User: Which surface of the target does this 70-residue minibinder cover? The target is an HTH marR-type domain-containing protein from an unclassified Sphingomonas, possibly just one domain of it.

Target sequence: MRIAESFREAPVMTYHRNLVQCRLFNTLSSIAEAGEPCPTNDGLAERLGCDPRAVARAFTELREQALIAVEPARTQRRVTIVASGKSTAVIVPAKRIRSRRKVSI

Starting binder: QKIEEEIIKIKKELKIVLEKNEGNEEFIDKELIKKVEKLKGYSPKEQDELIKVLFKLIIEYRVIRLKRKQ

Model: It covers a mostly helical face running from the target's Ala10 to Ser29, along with Leu67 and a patch around Ala83 and Ser84. The binder's third helix lies along this face, with its second helix alongside. All structures and effects described here come from computation, not from experiment.

User: What does the first round, Asp29Asn in the binder's second helix, do?

Model: It is predicted to diminish binding sharply. Asp29 forms a salt bridge with the target's Arg23, whereas Asn29 makes no steady contact. The two side chains are nearly the same size, so the missing charge is the likely cause. The starting binder remains the working design.

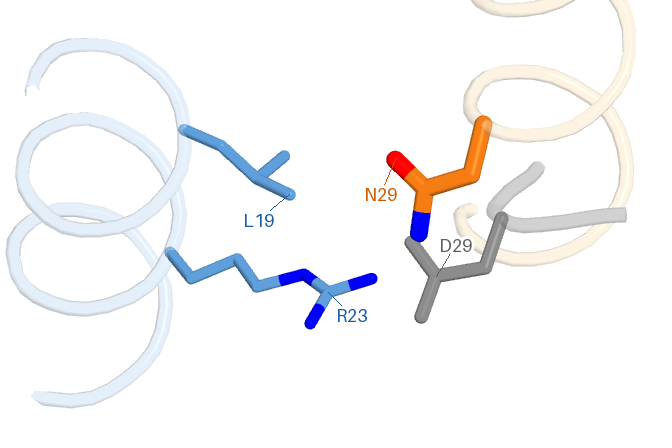
Asp29Asn near the target's Leu19 and Arg23, with the old side chain gray, the new one orange and target residues blue. Each close-up shows one of several predicted models, with close polar atoms joined by dashes; the discussion ignores those that don't recur across predictions.

User: What about Phe55Lys with Arg62Ser, both in the third helix?

Model: The pair is predicted to diminish binding greatly and is dropped. Phe55 normally rests against the target's Tyr15, Asn18, Leu19 and Cys22, and Arg62 hydrogen-bonds to its Asn26. The variant cannot be placed reliably on the target. A charge may suit that largely nonpolar patch poorly, and serine may be too short, but the two effects cannot be separated.

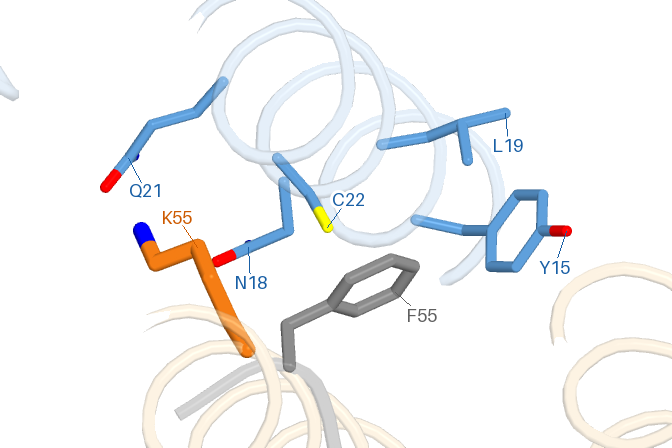
Phe55Lys, laid onto the earlier design's pose, with the target's Tyr15, Asn18, Leu19 and Cys22.

User: And Asp29Glu?

Model: This replacement is predicted to boost binding. Glu29 keeps the salt bridge to the target's Arg23 and also touches its Leu19, while the binder's Val63 gains contact with the target's Ala83. The extra methylene probably adds nonpolar contact without sacrificing the charge pair. Glu29 joins the working design.

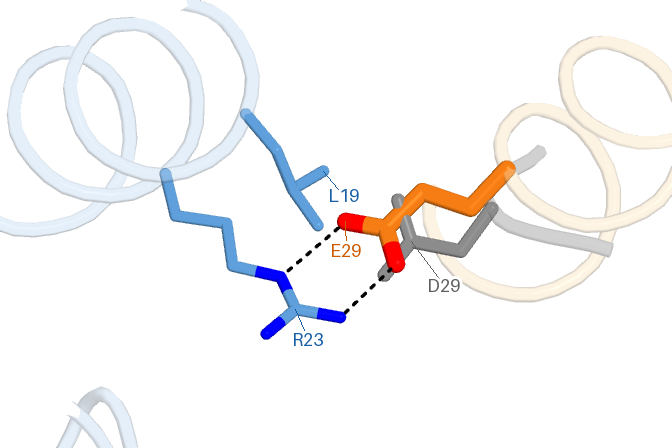
Asp29Glu beside the target's Leu19 and Arg23.

User: How does Lys45Arg, in the third helix, fare?

Model: Predicted binding is essentially unchanged. Neither side chain touches the target steadily, and both are positive, so the interface probably has little to respond to. Lys45 stays.

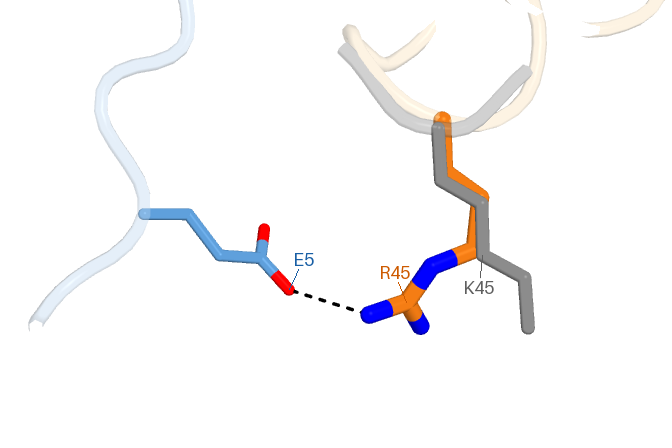
Lys45Arg with the target's Glu5.

User: What happens with Glu29Tyr plus Gln70Val, at the binder's C-terminus?

Model: Together they are predicted to diminish binding severely, and no dependable arrangement of the complex emerges. Tyrosine cannot reproduce Glu29's salt bridge to the target's Arg23, which would fit the asparagine result. However, valine also replaces the glutamine lying against the target's Ser84, so the blame is uncertain. Neither is kept.

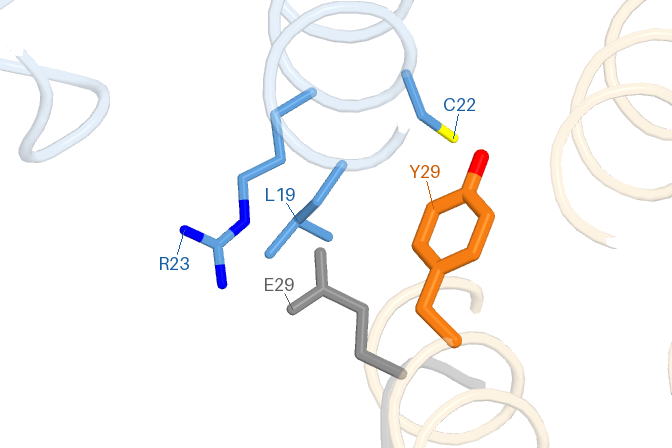
Glu29Tyr, laid onto the earlier design's pose, with the target's Leu19, Cys22 and Arg23.

User: What does Lys52Arg do in the third helix?

Model: It leaves predicted binding about where it is. Both residues lean on the target's Thr14, and arginine finds no new partner. Either long, positive side chain seems adequate, and the working design retains lysine.

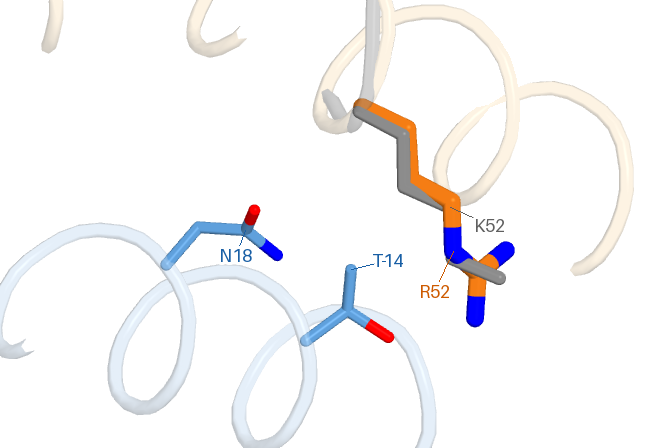
Lys52Arg near the target's Thr14 and Asn18.

User: Suppose the round combines Phe55Leu and Arg62Leu.

Model: That is predicted to diminish binding by a wide margin. Leu55 touches the same target residues as phenylalanine, though with a smaller surface. Leu62 stays against the target's Phe25 and Asn26, but cannot make the hydrogen bond that Arg62 donates to the Cys22 backbone in the working design.

Contacts shift elsewhere too: the binder's Val36 and Glu37 meet the target's Val12, while its Glu29 leaves Leu19 and its Leu32 leaves Tyr15. Either replacement could be responsible, and both are discarded.

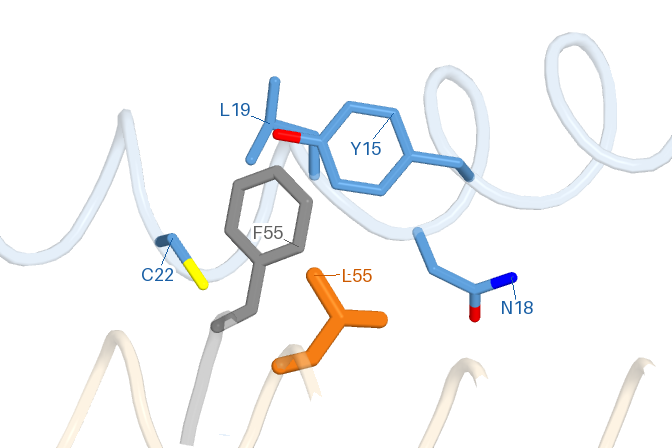
Phe55Leu among the target's Tyr15, Asn18, Leu19 and Cys22.

User: What comes of Gln70Asn?

Model: No appreciable change in binding is predicted. The shorter amide sits against the target's Ser84 just as glutamine does, suggesting that exact length matters little at this end of the chain. Gln70 remains.

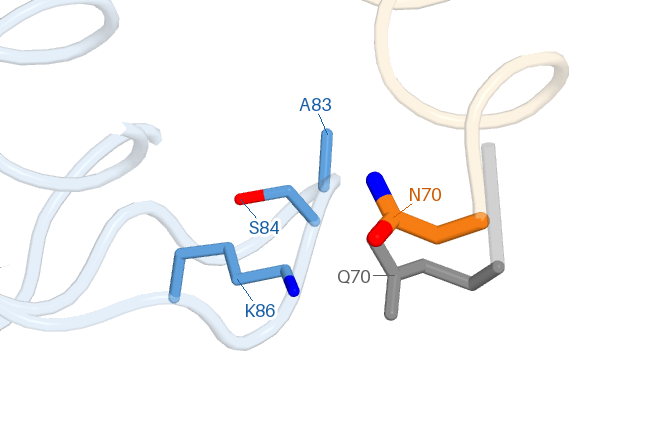
Gln70Asn near the target's Ala83, Ser84 and Lys86.

User: And Glu29Lys together with Arg62Glu?

Model: This double charge reversal is predicted to diminish binding heavily. Lys29 loses both the salt bridge to the target's Arg23 and the contact with its Leu19, plausibly because like charges repel. Glu62 still touches the target's Phe25 and Asn26, but its carboxylate cannot donate a hydrogen bond to the Cys22 backbone. Both losses may count, and the working design stays as it is.

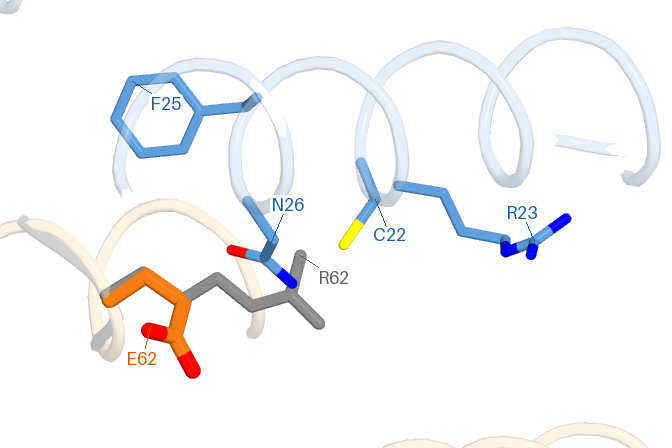
Arg62Glu with the target's Cys22, Arg23, Phe25 and Asn26.

User: What is the effect of Leu66Ala, late in the third helix?

Model: On its own, it is predicted to diminish binding steeply. Leu66 nestles among the target's Phe25, Ser29 and Ala83, whereas alanine only grazes Ala83 and Ser84. A methyl group apparently leaves too much of this hydrophobic site uncovered, so leucine is retained.

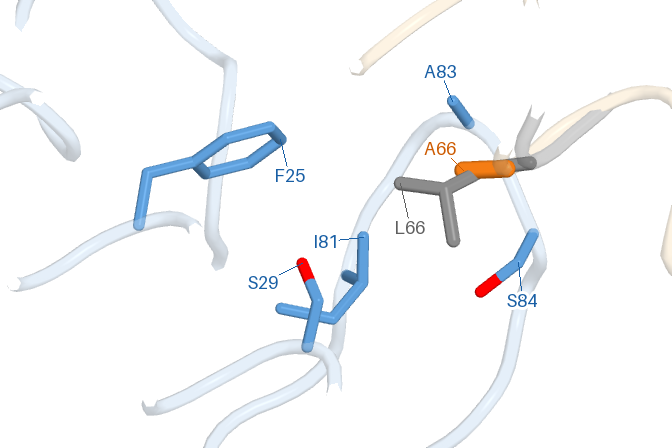
Leu66Ala with the target's Phe25, Ser29, Ile81, Ala83 and Ser84.

User: How about Gln47Tyr with Leu66Phe, near opposite ends of that helix?

Model: The combination is predicted to diminish binding substantially. Tyr47 lies against the target's Pro11, as glutamine does. Phe66 keeps the target's Phe25 and Ser29 but trades Ala83 for Ile81 and Ser84. Meanwhile, the binder's Glu29, Leu32 and Ile51 lose touch with the target's Leu19, Tyr15 and Pro11, respectively. The added bulk may nudge the binder out of position, though it is unclear which ring would do so. Neither is carried forward.

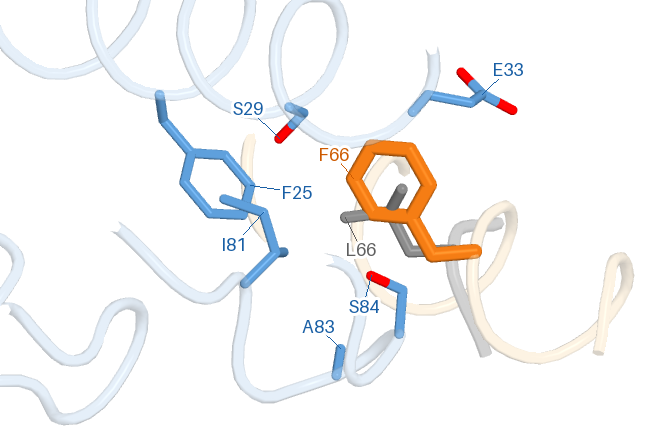
Leu66Phe with the target's Phe25, Ser29, Ile81, Ala83 and Ser84.

User: What does Phe55Gln do alone?

Model: It is predicted to diminish binding drastically, leaving no trustworthy placement on the target. This isolates position 55. A flexible, polar amide is probably a poor substitute for a ring that spans the target's Tyr15, Asn18, Leu19 and Cys22. The working design keeps Phe55.

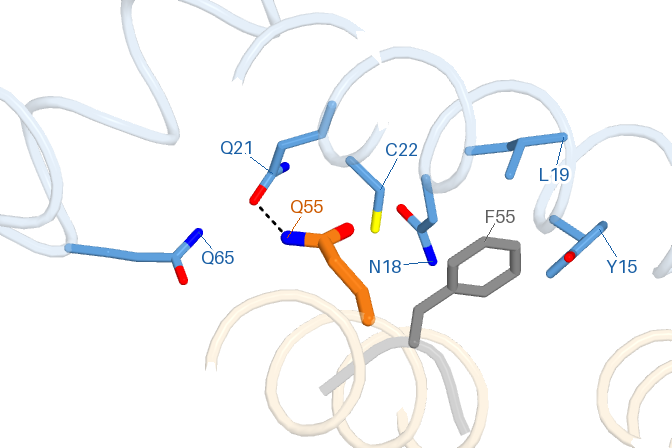
Phe55Gln, laid onto the earlier design's pose, with the target's Tyr15, Asn18, Leu19 and Cys22.

User: And Phe55Glu?

Model: Glutamate is also predicted to diminish binding greatly, and is set aside. The complex is again too uncertain for contacts to be read. Burying a carboxylate against the target's Tyr15, Leu19 and Cys22 would strip away its water with little compensation. Since neutral glutamine also fares badly, losing the hydrophobic ring may be explanation enough.

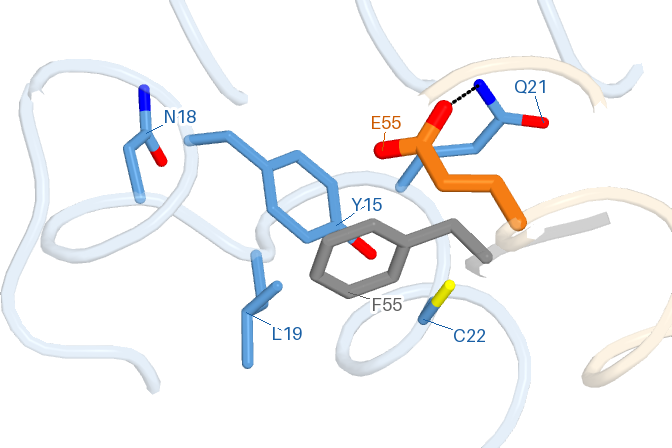
Phe55Glu, laid onto the earlier design's pose, with the target's Tyr15, Asn18, Leu19 and Cys22.

User: What about Ile51Leu, one helical turn earlier?

Model: The swap is predicted to diminish binding strongly. Ile51 fits against the target's Pro11, Thr14 and Tyr15, but leucine misses Thr14, and the binder's Leu32 also loses Tyr15. These residues are isomers, so shape is the likely issue: isoleucine branches closer to the backbone and seems to fill this spot better. Ile51 stays.

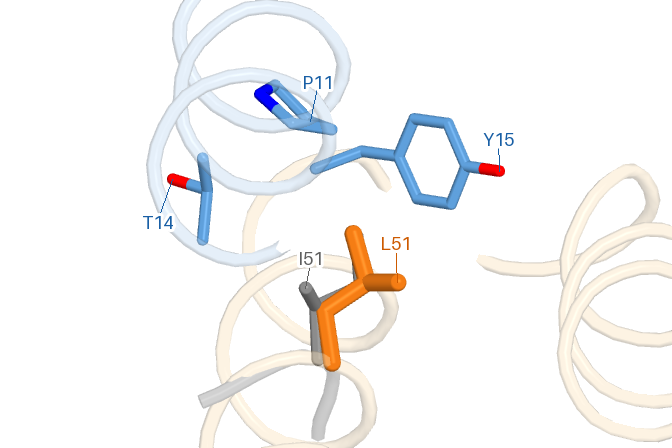
Ile51Leu beside the target's Pro11, Thr14 and Tyr15.

User: What happens when Ile33Glu, in the second helix, comes with Arg62Lys?

Model: The two are predicted to boost binding, and both enter the working design. Position 33 only brushes the target's Tyr15, before and after. Lys62 keeps arginine's contacts with the target's Phe25 and Asn26, but hydrogen-bonds to Asn26 instead of the Cys22 backbone. The binder's Val63 loses contact with Phe25. Lysine may be a better-placed donor, but these contacts do not clearly explain the gain, and neither replacement can be credited alone.

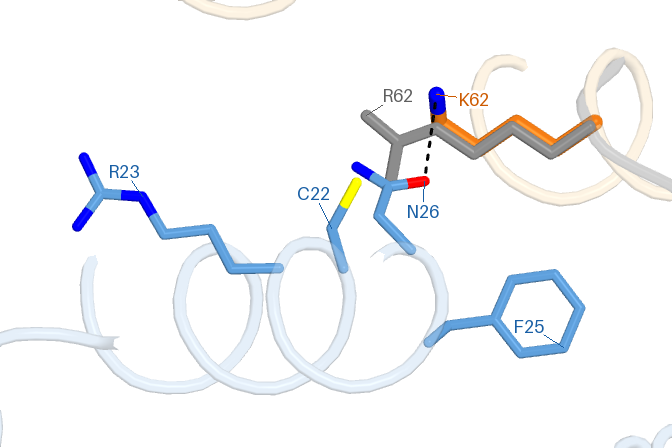
Arg62Lys with the target's Cys22, Arg23, Phe25 and Asn26.

User: And Ile7Lys, in the first helix?

Model: Binding is predicted to stay much the same. Position 7 lies away from the target and makes no steady contact as either residue, which probably explains why the new charge goes unnoticed. Ile7 is kept.

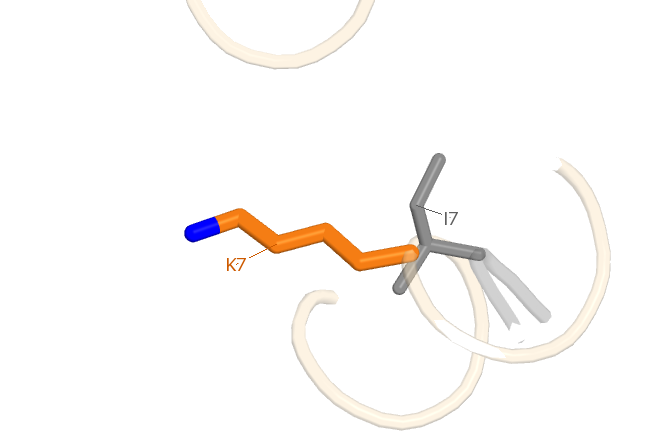
Ile7Lys, with no target residue close enough to be drawn.

User: Which design comes out best overall?

Model: The one carrying Asp29Glu, Ile33Glu and Arg62Lys. It is predicted to bind far better than the starting binder, and its interface is modelled with confidence.

Final binder: QKIEEEIIKIKKELKIVLEKNEGNEEFIEKELEKKVEKLKGYSPKEQDELIKVLFKLIIEYKVIRLKRKQ

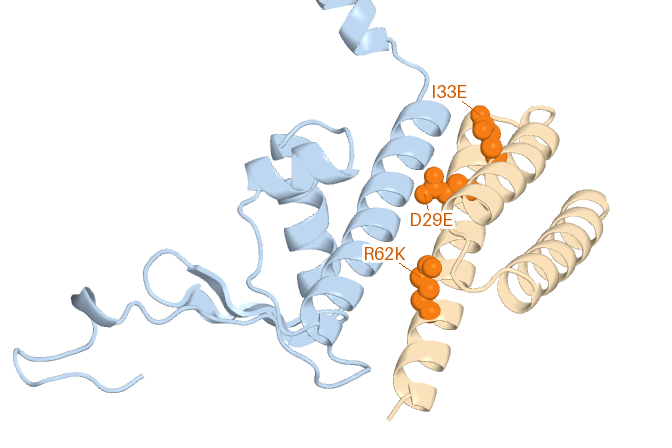
The whole final complex, with the target pale blue, the binder pale orange and the side chains that differ from the start as orange spheres.

User: So what does this target want from a binder?

Model: The predictions favor a closely fitted hydrophobic stripe along the binder's third helix. That means isoleucine at 51 against the target's Pro11, Thr14 and Tyr15, phenylalanine at 55 over its Tyr15, Asn18, Leu19 and Cys22, and leucine at 66 against its Phe25 and Ala83.

Beside that stripe, they favor an acid at binder position 29 to pair with the target's Arg23, preferably glutamate, which also reaches Leu19. A long, positive hydrogen-bond donor appears to suit 62, near the target's Asn26, though that position never changes alone and lysine's advantage is seen only with Glu33. The binder's Glu25 and Asp48 add hydrogen bonds to the target's Asn26 and Thr14, but go untested. Positions 7, 45, 52 and 70 tolerate the single replacements tried.

The predictions argue against removing the negative charge at 29, putting polar or charged residues at 55, and shrinking 66 to alanine. They also disfavor leucine at 51, where shape seems to matter as well as hydrophobicity.